# Mutating a minibinder against a peptide ABC transporter substrate-binding protein

## The target and its site

The target is a bacterial protein annotated as a peptide ABC transporter substrate-binding protein, and the sequence used here may be a single domain of it.

Target sequence: MSRDFPERDWRLLRELKPIALDRLCQRTLGEVQALCADAGKTNHQRYLALWDMIRERDDELAGAFDDLRRSTAVWRLTAMRQLGVLTDDEFGRFSEEVRDSVLTAIEILGAARGGRSKRSKKE

Starting design, a 64-residue minibinder: QSKRLYAAAINLLRNAAEEVRELYEVILDGKATPREKREVRKQLRQFHKYFNAIEEYIREKAKQ

The predicted pose of the binder on its target:
Amino acid sequence: MSRDFPERDWRLLRELKPIALDRLCQRTLGEVQALCADAGKTNHQRYLALWDMIRERDDELAGAFDDLRRSTAVWRLTAMRQLGVLTDDEFGRFSEEVRDSVLTAIEILGAARGGRSKRSKKE
Amino acid sequence: QSKRLYAAAINLLRNAAEEVRELYEVILDGKATPREKREVRKQLRQFHKYFNAIEEYIREKAKQ
């Protein structure tokens, strides 16, 4: 017997969605500014890189924010968490059940991601 | 701990599979514009990756 995304968590996710979206956009606009100021590139190189960057960020945005439904909610929340556009406190407001599902998804997706781990470079 | 993780993975697999099926139905309906089909294909690629990752995880667990 499967359960849908719990009602309290669903309302919280809908509340946080516009906030998280704006954070992703703010971060992307910061990257645009840095790219425009990159003295190591010609203007043509900056223009081409900008196009590639916006396309990539739009794909990330679509994956995290498009078609938010109760049935997709676990995946949208997972993507928002992976993108770092929710704070630890905000994520902590979700129920244990939802947090477990999201963390499970992140663990699984992280294990498949590169074949080889790159996360350990942080240390 | 493993039981809870396994149950969650099965649930995630089913959820991803259902979304993939729904996305293909949009494409096959024939009513989507070229732009809409592009957006659906982006989502389909994402959920295909989700499904494959979870299925691989479950398969590895089944070997233990």

The site is largely helical. Target residues V74, W75, T104, A105, I108 and L109 form a mostly nonpolar surface, bordered by the charged D59, D66, R69, R76 and D100. The binder lays two helices across it.

All structures and binding changes here come from computational prediction, and none is measured. Each candidate is built from the running best, initially the starting design, and compared with it.

## Candidate 1: Y50K

Binder Y50, on helix 2, rests against target W75 and L109. Changing it to lysine brings a large predicted loss, and the binder can no longer be placed reliably. A flexible, charged side chain is probably a poor substitute for a ring on this nonpolar surface. Y50 stays.

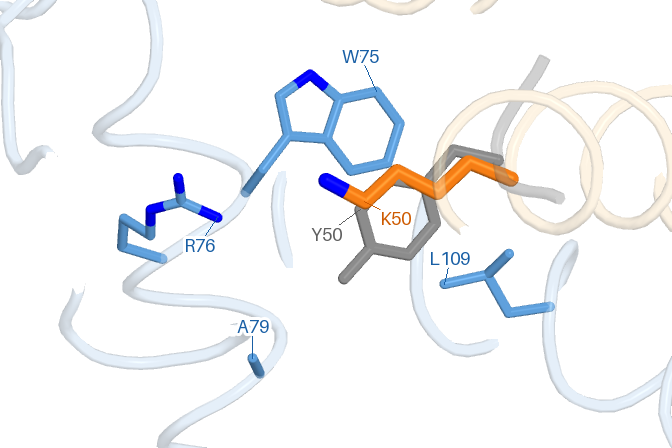
Y50K laid onto the earlier pose, with the old side chain in gray, the new one in orange, and target W75, R76, A79 and L109 in blue. The close-ups each come from a single predicted structure, whose polar contacts are dashed; the text counts only contacts that most of the models share.

## Candidate 2: E39Y, Q43F and I54V

All three mutations fall on helix 2, where E39 lies near the like-charged target D66, Q43 hydrogen-bonds to target R76, and I54 contacts target W75 and I108. The candidate is a much poorer predicted binder and is dropped. Its pose is too uncertain to read. A lost hydrogen bond, added bulk or thinner packing could each contribute.

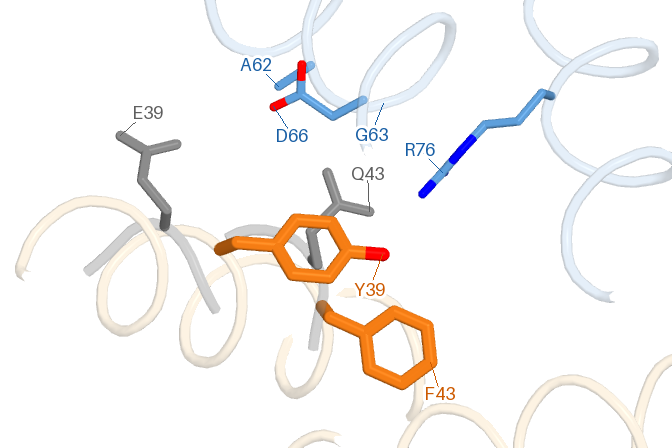
E39Y and Q43F laid onto the earlier pose, near target A62, G63, D66 and R76.

## Candidate 3: Q43I

Here binder Q43, the hydrogen-bond partner of target R76, changes alone to isoleucine. A large predicted loss follows, with no dependable pose, so Q43 is retained. The isoleucine side chain cannot form hydrogen bonds, which suggests that the polar link to R76 matters.

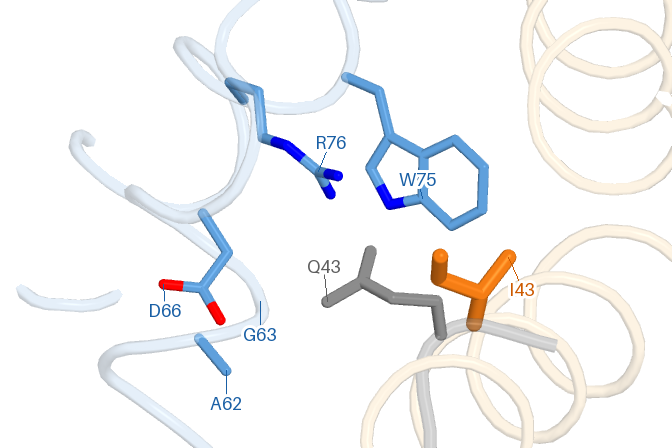
Q43I beside target A62, G63, D66, W75 and R76.

## Candidate 4: L12M, A16S and E19S

On helix 1, L12 nestles among target V74, W75, T104 and A105, and A16 grazes W75. Binder E19 forms a salt bridge with target R69, touches T72 and lies near the like-charged D67. Together the mutations produce a large predicted loss and are discarded. No clear binding arrangement emerges. Both nonpolar packing and a charge pair are altered, so the cause cannot be assigned.

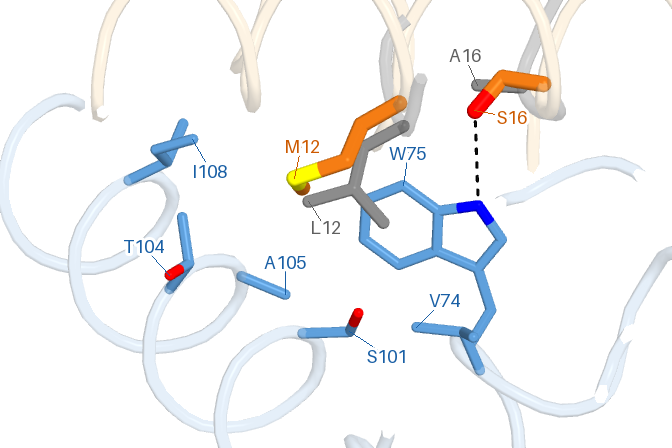
L12M and A16S facing target V74, W75, T104 and A105.

## Candidate 5: R14M and Y50H

R14, on helix 1, has no consistent target partner, while Y50 lies against target W75 and L109. This pair of mutations makes a far poorer predicted binder, with an unresolved pose, and neither is kept. Histidine may be too small and polar to replace tyrosine, in line with Y50K, although R14M could share the blame.

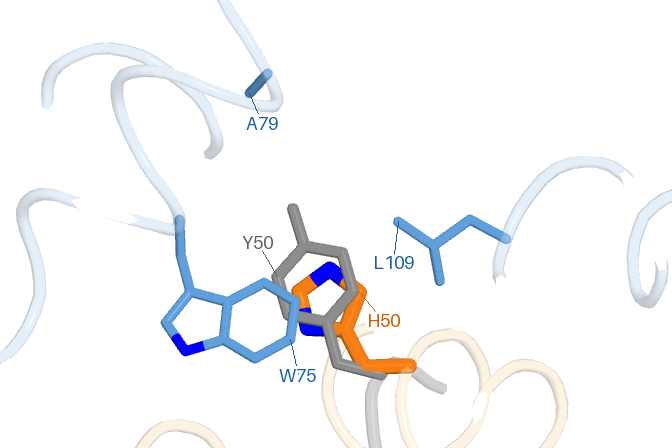
Y50H laid onto the earlier pose, with target W75, A79 and L109.

## Candidate 6: L12V

Valine shortens the binder side chain that meets target V74, W75, T104 and A105. The predicted loss is large, and L12 stays. With no reliable pose, the reason is an inference: valine has less reach than leucine, and its branching near the backbone is less favorable in a helix. Being nonpolar is apparently not enough here.

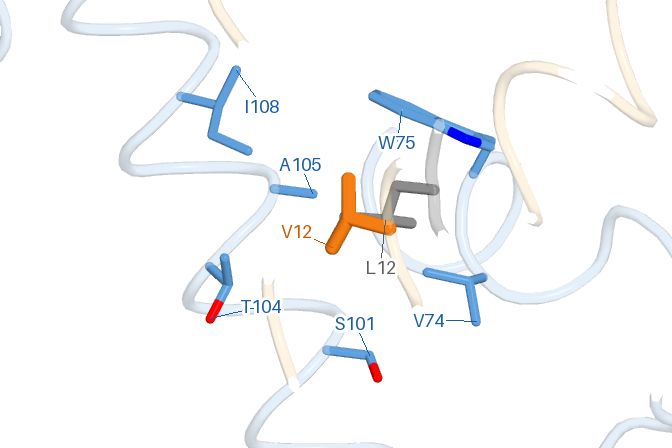
L12V among target V74, W75, T104 and A105.

## Candidate 7: N11Y

Binder N11, on helix 1, makes no lasting contact with the target. Tyrosine gives a predicted gain, and this candidate becomes the running best. Y11 reaches target M1 and V74, so the larger ring probably extends the interface over surface that asparagine leaves uncovered.

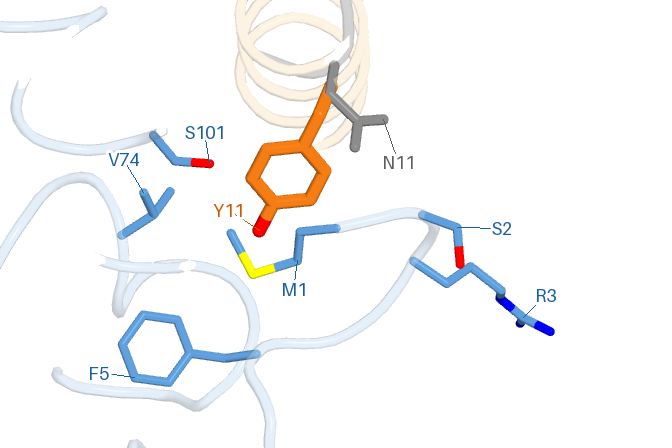
N11Y with target M1, R3, F5, V74 and S101.

## Candidate 8: E39R

This mutation reverses the charge of binder E39, which sits near target D66. The result is a much poorer predicted binder, and the running best is unchanged. The binder has no trustworthy placement, and the earlier contacts do not explain why: simple electrostatics would favor arginine beside aspartate.

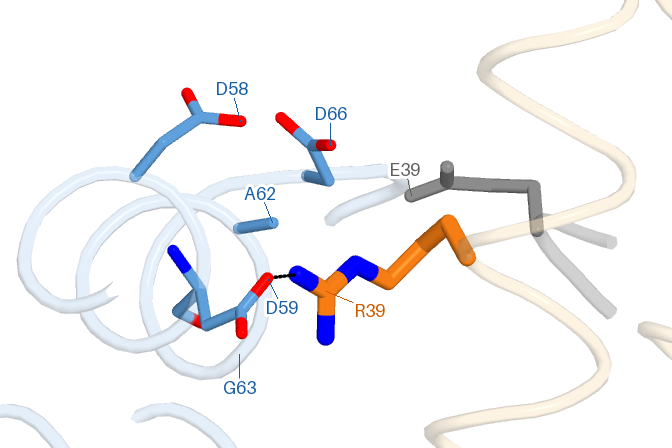
E39R near target D58, D59, A62 and D66.

## Candidate 9: E22R and Y57W

E22, on helix 1, forms a salt bridge with target R69, and Y57, on helix 2, leans on target I108. The two mutations deliver a large predicted gain, and both are carried forward.

R22 pairs with target D67 and lies along R69 despite their like charges, while W57 keeps the contact with I108. The new charge pair, the broader ring or both may be responsible.

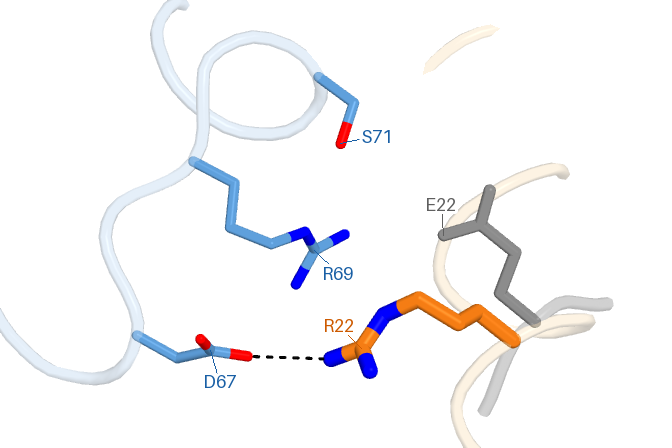
E22R beside target D67, R69 and S71.

## Candidate 10: A8N and E39R

A8, on helix 1, touches target T104, and binder E39 again starts near target D66. This combination is a better predicted binder and becomes the running best.

N8 keeps the T104 contact and hydrogen-bonds to target R3, S101, T104 and the backbone of D100. R39 forms salt bridges with target D66 and D67. The backbone of binder A7 also bonds to target R3, and Y11 trades target M1 for R3 and S101. The new polar network plausibly helps, but A8N is not tested alone, and the background has changed since candidate 8. The effect of E39R appears to depend on context.

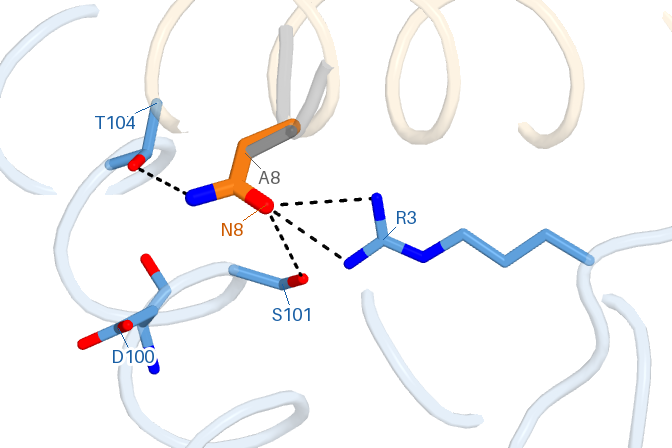
A8N with target R3, D100, S101 and T104.

## Candidate 11: R14Q

In the running best, binder R14 now hydrogen-bonds to the backbone of target R3. Glutamine causes a large predicted loss and is not adopted.

Q14 finds no stable partner. Hydrogen bonds from binder A7, Q43 and Q46 to target R3, R76 and G63, respectively, also disappear, although E19 and R39 gain salt bridges. Losing the link to the target's N-terminal loop may unsettle the wider interface in this background.

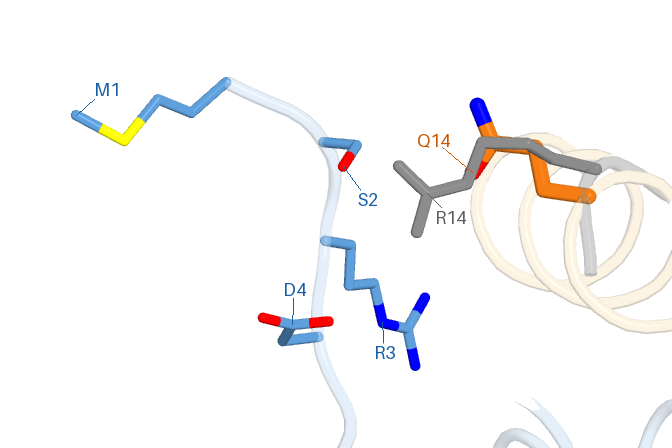
R14Q near target M1, S2, R3 and D4.

## Candidate 12: Y6R

Y6, on helix 1, has no regular contact with the target. With arginine, predicted binding is essentially unchanged, so Y6 remains. R6 does not engage the target either, which probably explains why such different chemistry is tolerated.

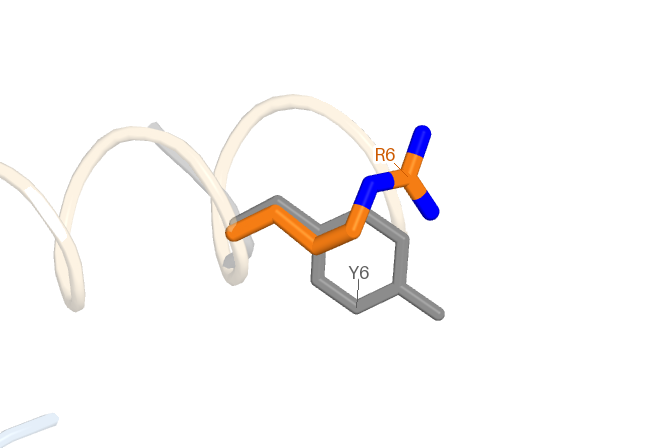
Y6R, with no target residue close enough to be drawn.

## Candidate 13: R22Q and Y50E

Binder R22 lies along target R69, and Y50 covers target W75 and L109. The outcome is a large predicted loss with no well-defined pose, and both mutations are dropped. A carboxylate on this nonpolar surface is a likely cause, consistent with the other Y50 replacements, but the share due to R22Q is unknown.

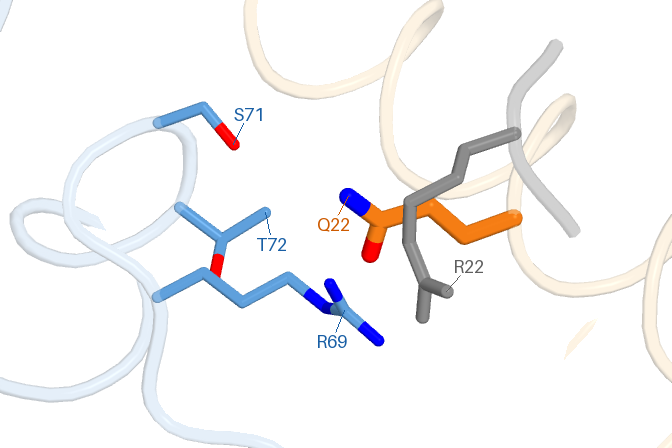
R22Q beside target R69, S71 and T72.

## Candidate 14: Y11F

Binder Y11 contacts target R3, V74 and S101 and hydrogen-bonds to the backbone of F5. Phenylalanine removes only the hydroxyl. It makes a poorer predicted binder, so tyrosine stays.

F11 still meets R3 and V74, but the F5 bond and S101 contact are gone, and binder N8 also loses S101. New contacts from binder N15 and K42 evidently do not compensate. The hydroxyl seems to add something beyond the ring's packing.

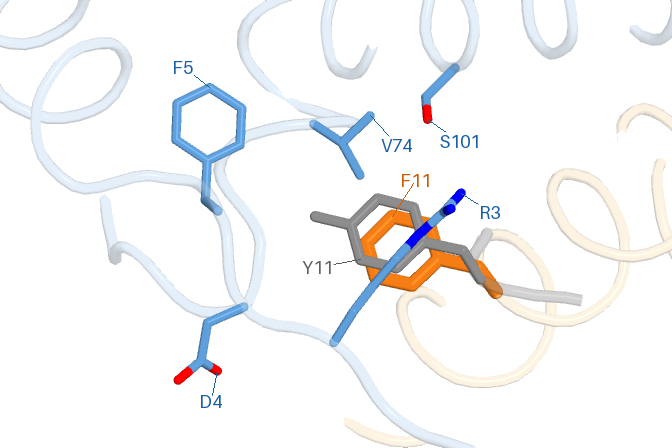
Y11F with target R3, F5, V74 and S101.

## Candidate 15: R14Q, N15V and H48I

On helix 1, R14 bonds to the backbone of target R3, and N15 touches target V74. H48, on helix 2, has no persistent target contact. The three mutations yield a predicted gain and enter the running best.

Q14 rests against target M1, V15 contacts both V74 and W75, and I48 stays clear of the interface. Valine's fit to that nonpolar patch is a plausible explanation, though it is not isolated. Note that R14Q, a large predicted loss alone, is accommodated in this company.

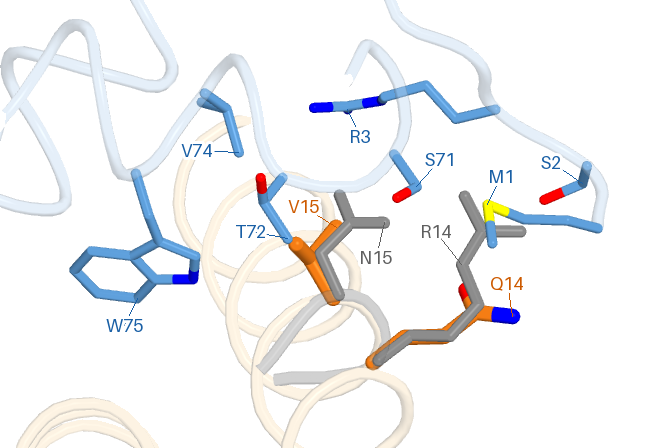
N15V and R14Q with target M1, R3, V74 and W75.

## Candidate 16: Q43D and I54T

Binder Q43 hydrogen-bonds to target R76 and the backbone of A62, while I54 sits against target W75 and I108. This candidate is a far poorer predicted binder and is set aside.

The binder shifts on the target. D43 holds no contact, even though its charge complements R76, and T54 only brushes I108. Aspartate may be too short to replace glutamine, and threonine too small and polar to replace isoleucine.

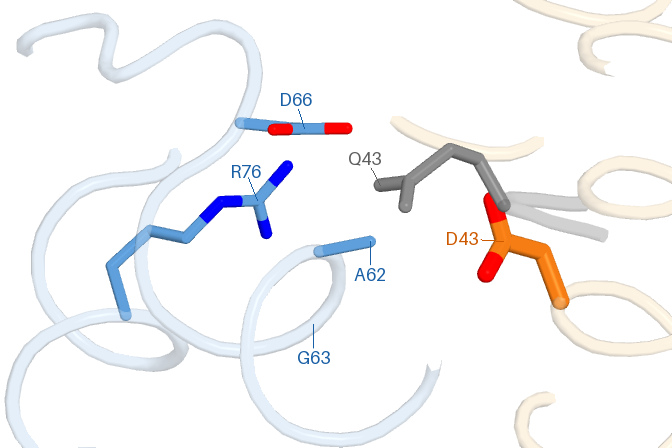
Q43D near target A62, G63, D66 and R76.

## Candidate 17: K49F and Y50K

On helix 2, K49 has no settled target partner, and its neighbor Y50 contacts target W75 and L109. The mutations effectively exchange the positions of a ring and a lysine. A large predicted loss results, and neither is kept.

In a shifted pose, F49 reaches target L109 and A112, while K50 touches only W75. Binder L5, N8 and Q14 lose contacts. A ring next door apparently cannot stand in for the one at position 50.

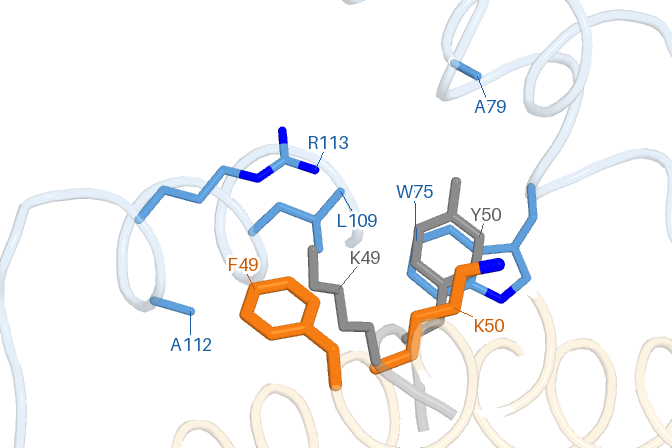
Y50K and K49F with target W75, A79, L109 and A112.

## Candidate 18: I54T

Binder I54, which contacts target W75 and I108, now changes to threonine alone. The predicted loss is large, so I54 is retained.

T54 loses W75 and scarcely reaches I108. Helix 1 contacts rearrange too, with E19 switching from target R69 to R76. This mutation alone could therefore account for candidate 16, and position 54 probably needs isoleucine's nonpolar bulk.

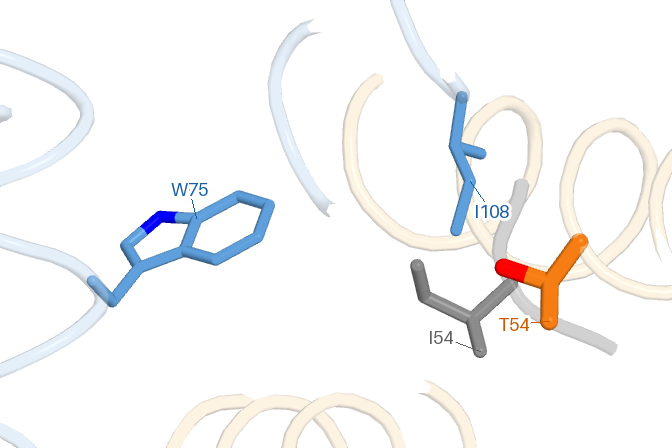
I54T facing target W75 and I108.

## Candidate 19: R4Q and L5K

Near the start of helix 1, R4 forms a salt bridge with target D100, and L5 touches target T104. Predicted binding holds about level, and the running best is kept.

Q4 only skims D100, while K5 forms a salt bridge with target E107. Binder N8 loses its bond to D100, and Q14 leaves target M1. The new charge pair may roughly offset what is lost.

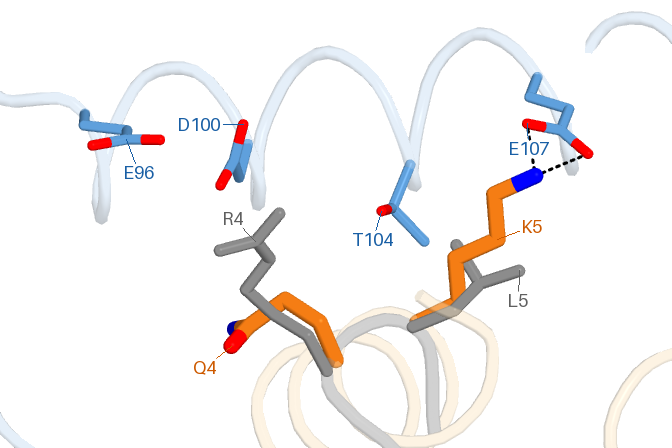
L5K and R4Q near target E96, D100, T104 and E107.

## The best design

Candidate 15 is the best overall, a far better predicted binder than the starting design, with a confidently modelled interface. It carries A8N, N11Y, R14Q, N15V, E22R, E39R, H48I and Y57W.

Final sequence: QSKRLYANAIYLLQVAAEEVRRLYEVILDGKATPREKRRVRKQLRQFIKYFNAIEEWIREKAKQ

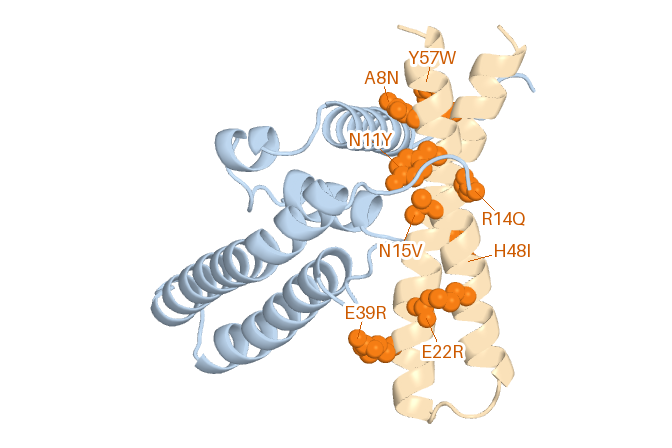
The whole final complex, with the target in pale blue, the binder in pale orange and the side chains that differ from the start as orange spheres.

## What this target wants from a binder

The predictions favor close nonpolar coverage of target W75 and its neighbors V74, T104, I108 and L109. On the binder, that means leucine at 12, tyrosine at 50 and isoleucine at 54. Binder V15, F47 and W57 extend this surface, although their individual contributions are untested.

Around that core, the predictions favor side chains that can reach hydrogen-bond partners. Tyrosine at 11 outperforms both asparagine and phenylalanine beside the target's N-terminal loop, and glutamine at 43 engages target R76, as does binder Q46. Binder N8 bonds to target R3, D100 and T104. The best design also pairs binder R4, E19 and K42 with target D100, R69 and D59, respectively, and lays R22 along R69.

The changes to avoid are charged or smaller polar residues at 50, valine at 12, threonine at 54 and nonpolar residues at 43. Positions 4 to 6 tolerate the substitutions tried. At 14 and 39, the same mutation appears in both a predicted loss and a predicted gain, so each is best judged within the full sequence that will carry it.